Hydrophobic side chains and acidic ones lie side by side on this helical site of the Trigger factor C-terminal domain-containing protein. A binder has to cover the greasy surface without stranding the neighboring carboxylates away from water or a polar partner.

Target sequence: MQILEEVAKALNIDQEGLQKESLKTFLEKELRNTEAEIYKIAVKHGIRSILELDEKLKRREVTEEDIMDDFMELDYLESRKDKLLKVMEKIK

Starting minibinder, 86 residues: MSAKEQFERAAGALEKAKESLKDNPYVRRLFGYILESMQAAAEAGNEEKYRKLKALQYKVSSILYAQSEDPEIKRLLAEAMEALSQ

Modelled complex:
Amino acid sequence: MQILEEVAKALNIDQEGLQKESLKTFLEKELRNTEAEIYKIAVKHGIRSILELDEKLKRREVTEEDIMDDFMELDYLESRKDKLLKVMEKIK
Amino acid sequence: MSAKEQFERAAGALEKAKESLKDNPYVRRLFGYILESMQAAAEAGNEEKYRKLKALQYKVSSILYAQSEDPEIKRLLAEAMEALSQ
């Protein structure tokens, strides 16, 4: 007996509805967590968009390695956000 | 070889590598900023600043090379790294 079926029966709810709602909730949570991490890094560097990034860099000398690491993390997080949005479209 | 001559020989490969980073906007802007700073240092004859910027650009290229799965992007980054090794 699958764990999903056992939970649905114990809570007296539709199994297919439980599966769909659980996936939706998980993906929404992952999206919000990803957005929160993007926000934290962007605020740390005083940027909100690519246009602000260009202006910020023009006012600074060559950045340190830790700024490079944060910017690589931003690119990773933006890619993850795009993937999450695409997956959420598939299950709507 | 002077910073100016080094930059003139490397600039094409670096620009091509930058243009290949369309899916990485934050790193692409950083790469471009370092490239502009290298040009300014080379034009000013600031050999020490150019050497530091060259090393940083090489490190960025190396990390992107290691993480990329696109053979064309890897090729362009390898060419950038070779140009920076002069």

The structures here are modeled, and every effect on binding is a prediction drawn from them, not a measurement. The binder meets the target mainly through helices 2 and 3, and each step mutates the working design, the best so far, and is judged against it.

## Step 1: Y26T and L30A

On binder helix 2, Y26 lies against target I47, I50, L53, F71, L74 and D75, and L30 against target M68 and F71. The predicted effect of Y26T with L30A on binding is strongly unfavorable. No reliable pose emerges, probably because the smaller side chains together give up too much hydrophobic surface.

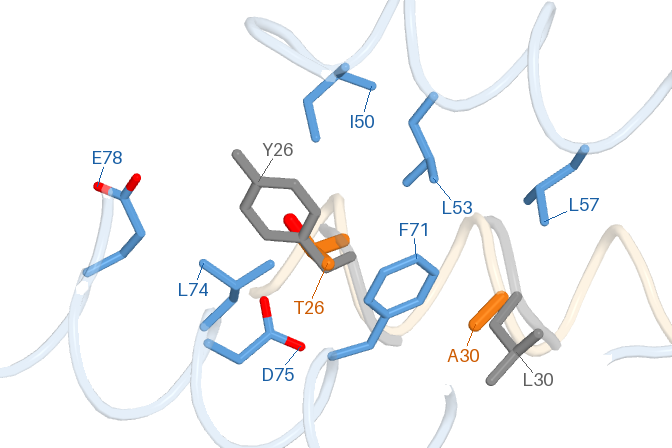
Y26T and L30A laid onto the earlier pose, with old side chains gray, new ones orange, and target residues including I50 and F71 blue. Only one of the repeated predictions is pictured each time, with dashes for its possible hydrogen bonds; the text follows the consensus of the predictions, so the two can differ.

## Step 2: N24Y and V27F

Binder loop residue N24 touches target D75, while V27 contacts target M72 and makes a backbone hydrogen bond to D75. Following N24Y and V27F, predicted binding is reduced. The binder's placement becomes uncertain, and the added rings may be hard to accommodate.

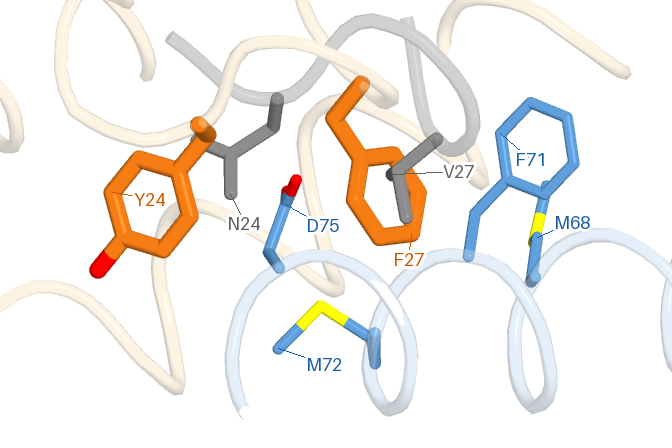
N24Y and V27F near target M72 and D75.

## Step 3: R29M and Y33Q

Binder R29 forms a salt bridge with target D54, and Y33 rests on target L57 and E61, hydrogen-bonding to the L57 backbone. For R29M with Y33Q, the model expects binding to fall. The complex is poorly defined; losing the charge, the ring or both could be responsible.

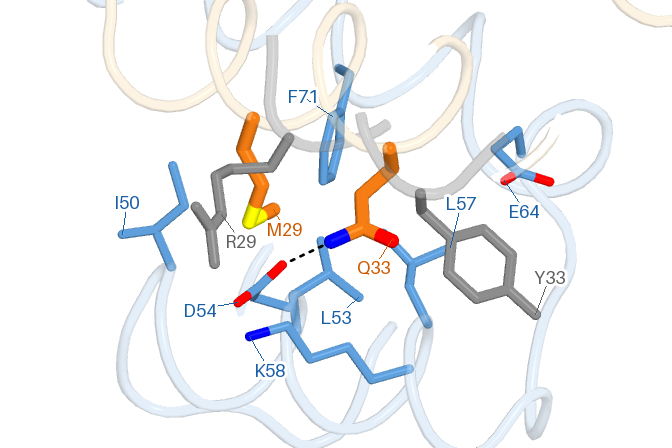
R29M and Y33Q near target D54 and L57.

## Step 4: L53K and I63L

On helix 3, binder L53 has no steady target contact, while I63 sits against target M68 and M72. Computed for L53K with I63L: weaker binding. There is no dependable pose to explain the loss.

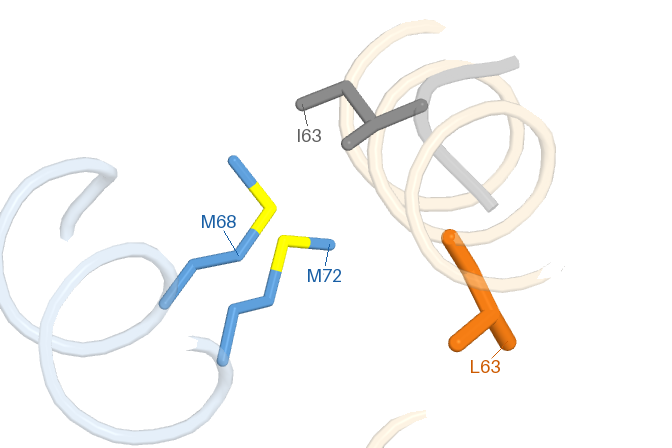
I63L laid onto the earlier pose, beside target M68 and M72.

## Step 5: L30V and L53F

Binder L30 contacts target M68 and F71, whereas binder L53 lacks a lasting partner. L30V with L53F is evaluated, and the computed call is strongly unfavorable. The binder finds no settled position. Valine may be too short, though L53F could also contribute.

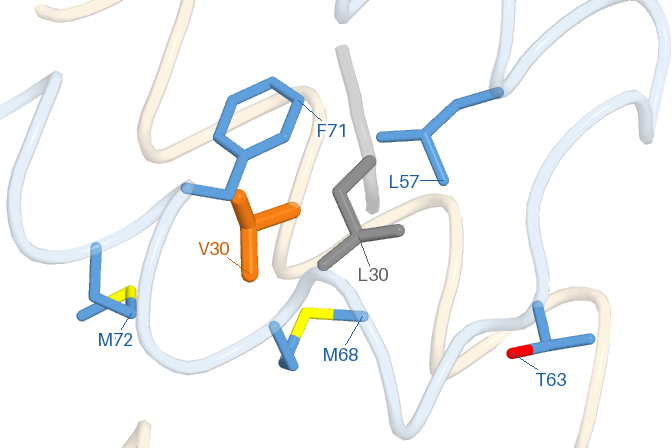
L30V near target L57, M68 and F71.

## Step 6: Y26I and V27L

Binder Y26 covers the patch around target I50 and F71, with V27 alongside on target M72 and D75. Following Y26I and V27L, modeled binding is reduced. No clear pose forms, suggesting that hydrophobic character is insufficient without a suitable shape.

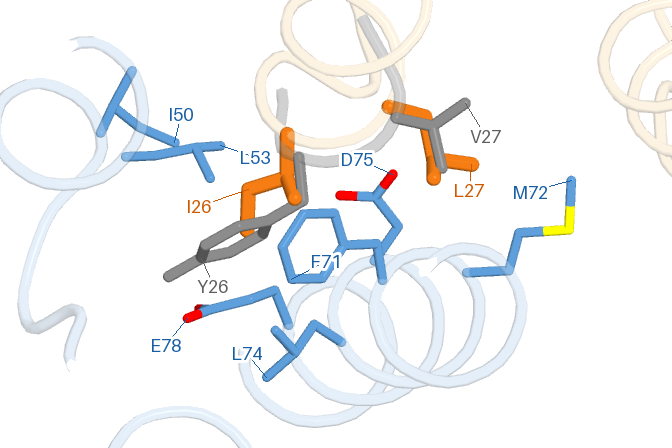
Y26I and V27L laid onto the earlier pose, near target I50, F71 and M72.

## Step 7: K59W

Binder K59 lies along target M68 and pairs with target E65. For K59W, the model expects binding to fall sharply. The arrangement is unresolved, but tryptophan plausibly hurts by putting an uncharged, bulky ring beside acidic residues.

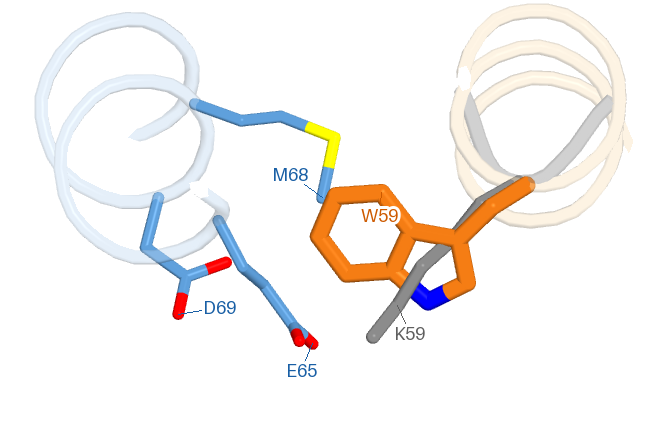
K59W laid onto the earlier pose, near target E65, M68 and D69.

## Step 8: L30F

Binder L30 reaches target M68 and F71. Computed for L30F: tighter binding, so it enters the working design. The ring keeps those partners and adds target L57, V62 and I67. Binder Y33 gains a hydrogen bond to the target V62 backbone, while binder R29 loses its packing against target D54. Phenylalanine probably fills hydrophobic space that leucine leaves open.

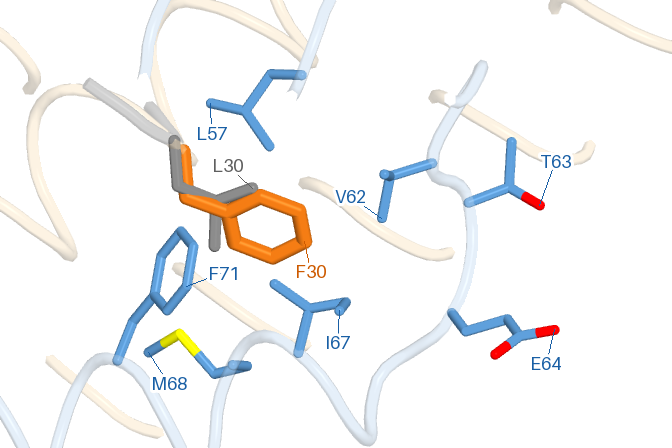
L30F among target L57, V62, I67, M68 and F71.

## Step 9: A40E

Binder A40, on helix 2, makes no consistent contact with the target. The predicted verdict on A40E is strongly unfavorable. No trustworthy pose results, and the contacts do not explain why.

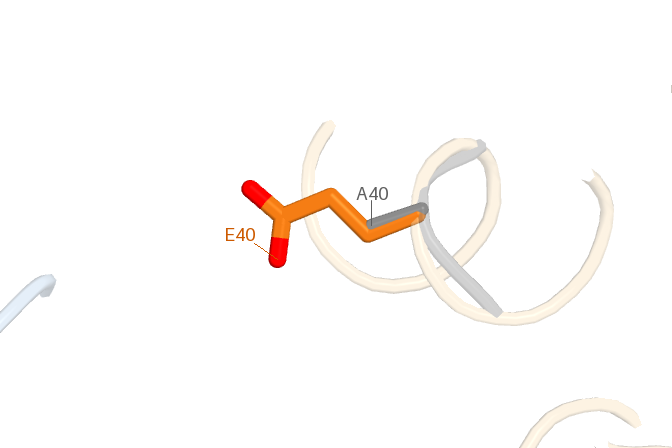
A40E laid onto the earlier pose, with no target residue close enough to draw.

## Step 10: Y26F and V27K

Binder Y26 touches target I50, L53, F71, L74 and D75, and V27 now meets target M68, F71 and M72. Following Y26F and V27K, predicted binding is reduced. The pose shifts, placing F26 on target I50, L51, D54 and F71, while K27 forms a salt bridge with target D75. That bridge may not repay the hydrophobic contact lost with valine.

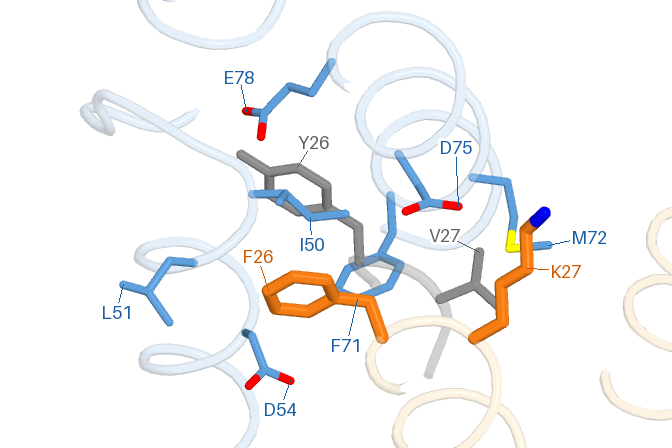
Y26F and V27K near target I50, F71 and D75.

## Step 11: Y26P and F30L

Binder Y26 and F30 share target F71, and reach target I50 and L57 respectively. For Y26P with F30L, binding is expected to fall steeply. In a shifted pose, P26 touches target I50, D54 and F71, and L30 only target E64 and F71. Removing both rings likely thins the packing, and proline may also strain the helix.

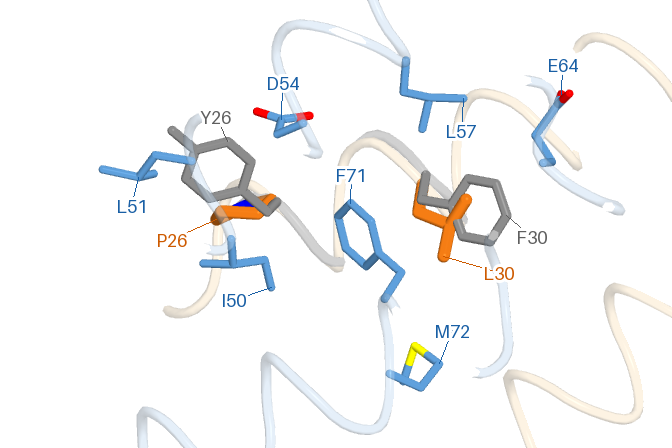
Y26P and F30L near target I50, E64 and F71, with the old binder laid onto the new pose.

## Step 12: V27W and Y33R

Binder V27 nestles against target M68, F71 and M72, while Y33 hydrogen-bonds to the target backbone at L57, E61 and V62. Computed for V27W with Y33R: much weaker binding. The binder cannot be placed reliably. Tryptophan may crowd the interface, or arginine may be repelled by target K58, R59 and R60.

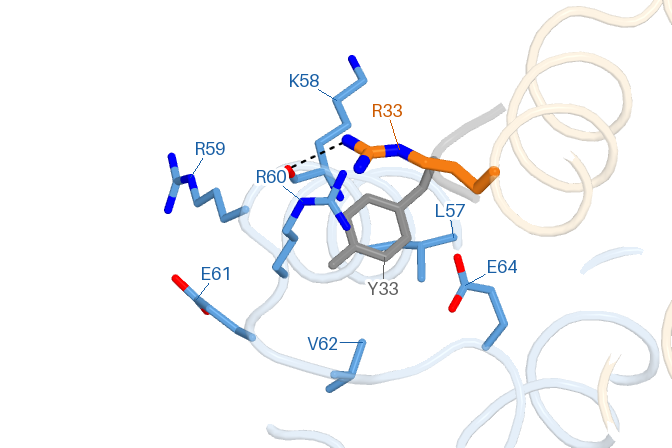
Y33R beside target L57 through V62.

## Step 13: Y26A

Binder Y26 spans target I50, L53, F71, L74 and D75. Y26A is evaluated alone, and the model's call is unfavorable. Alanine retains only target I50, and the pose moves, bringing binder R29 near the like charge of target K58. The ring's broad packing appears to matter.

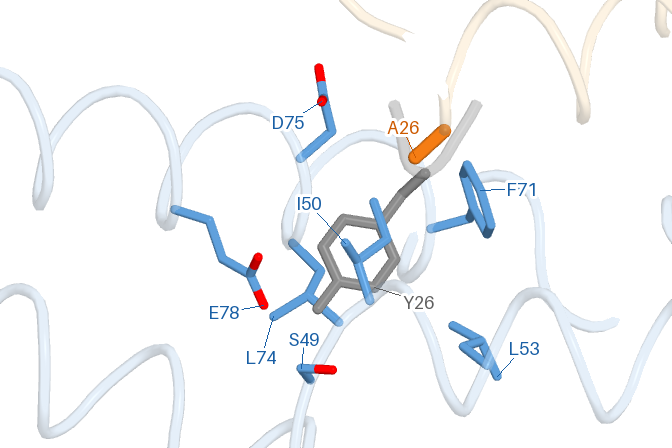
Y26A near target I50, L53 and F71.

## Step 14: Y26P and Y33V

Binder Y26 lies across target I50 and F71, and Y33 against target L57, E61 and V62. Following Y26P and Y33V, computed binding is reduced. The binder shifts, leaving P26 on target I50 alone and V33 just grazing target E64. Lost aromatic surface is again a likely cause.

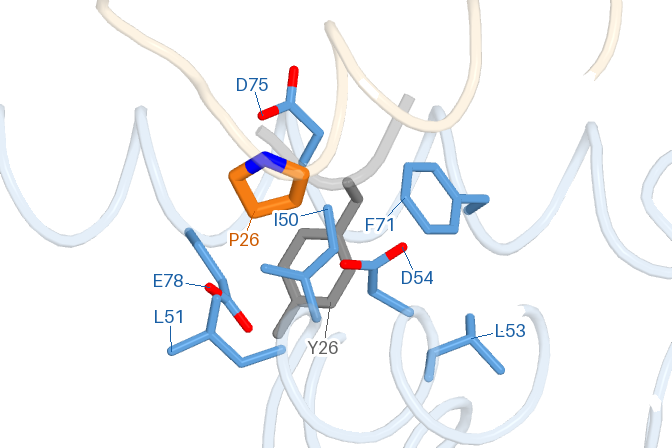
Y26P near target I50, D54 and F71.

## Step 15: Y26F and S37R

Binder Y26 occupies the patch around target I50 and F71; S37, farther along helix 2, has no steady partner. For Y26F with S37R, the model expects binding to rise, and both mutations join the working design. The pose shifts, F26 settles on target I50, L51, D54 and F71, and R37 forms salt bridges with target E64 and E65. F26 makes the same contacts in step 10, so the arginine may supply the gain, although neither mutation is tested alone.

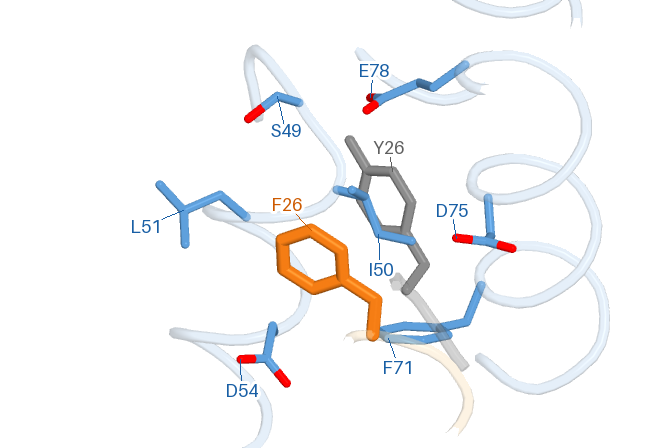
Y26F near target I50, L51, D54 and F71.

## Step 16: F26M and I63V

Binder F26 contacts target I50, L51, D54 and F71, and I63 contacts target M68 and M72. Computed for F26M with I63V: far weaker binding. M26 keeps the same neighbors, while V63 keeps only target M72. Binder R37 loses its bridge to target E65, though binder K59 gains one to target D69. Flexible methionine may pack less well than a ring, but the contacts hardly explain so large a drop.

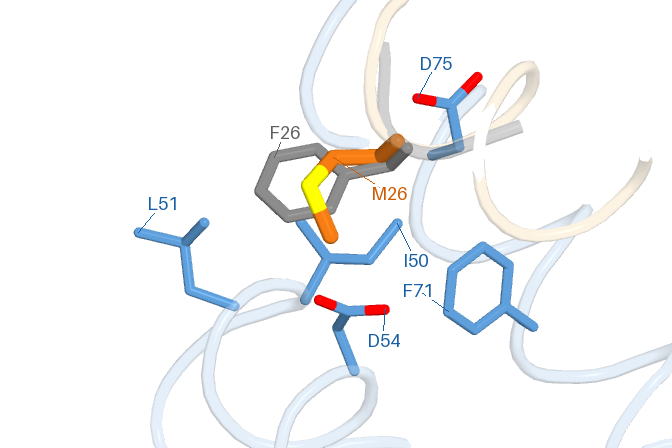
F26M near target I50, L51 and F71.

## Step 17: F26E

Binder F26 sits among target I50, L51 and F71, next to D54. For F26E, the predicted call is strongly unfavorable. No convincing pose remains, presumably because a carboxylate suits neither the hydrophobic patch nor its acidic border.

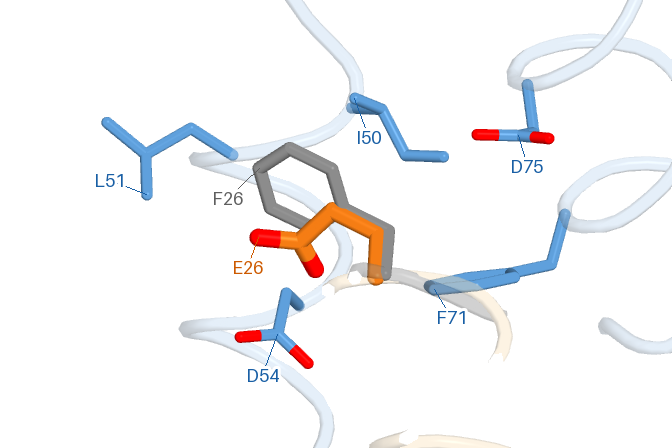
F26E laid onto the earlier pose, near target I50, D54 and F71.

## Step 18: K49Q and I63R

On binder helix 3, K49 has no regular target contact, and I63 leans on target M68 and M72. Following K49Q and I63R, predicted binding is enhanced, and the working design takes both. R63 forms a salt bridge with target D69 while still lying against M72; Q49 merely brushes target E65. Arginine's aliphatic stem and charged tip plausibly suit this mixed surface, though its contribution is not isolated.

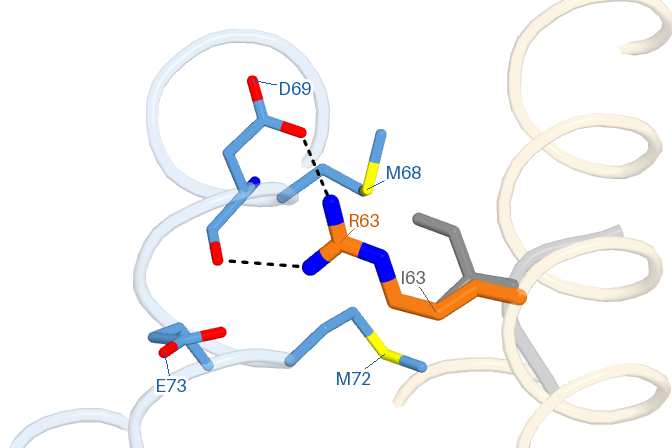
I63R near target M68, D69 and M72.

## Step 19: V27K and R63N

Binder V27 touches target M72 and D75, and R63 engages target D69 and M72. For V27K with R63N, the model expects binding to fall sharply. K27 pairs with target D75 but leaves M72, while N63 loses the D69 bridge and only skims target M68 and M72. The new charge pair apparently cannot offset these losses.

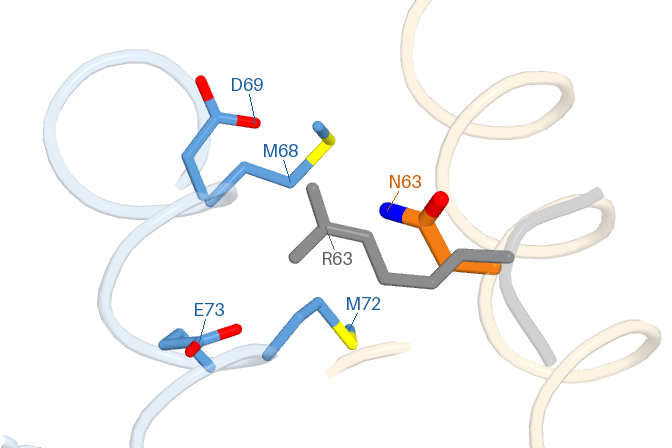
R63N near target M68, D69 and M72.

## The final design and what the target wants

The best design comes from step 18 and carries Y26F, L30F, S37R, K49Q and I63R. It is predicted to bind far better than the start, with a confidently modeled interface.

Final sequence: MSAKEQFERAAGALEKAKESLKDNPFVRRFFGYILERMQAAAEAGNEEQYRKLKALQYKVSSRLYAQSEDPEIKRLLAEAMEALSQ

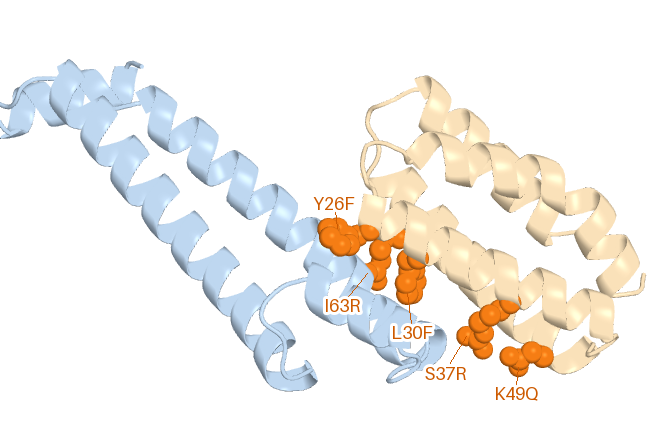
The final complex, with the target pale blue, the binder pale orange and side chains that differ from the start as orange spheres.

The predictions favor an aromatic face on binder helix 2: F26 against target I50, L51 and F71, F30 against target L57, M68 and F71, and Y33 on target L57 with a hydrogen bond to D54. Compact V27 and the aliphatic L56, V60 and L64 of the binder cover target M68 and M72, although those last three are never varied.

Around this core, they favor long basic side chains: binder R29 at target D54, R37 at target E64 and E65, and R63 at target D69, with binder K59 retained along target M68.

They disfavor alanine or glutamate at binder position 26, glutamate at 40 and tryptophan at 59. Paired mutations also argue, less directly, against shrinking position 30, replacing Y33, or putting a larger or charged residue at 27. Added positive charge looks most useful where it reaches a carboxylate while leaving the hydrophobic core covered.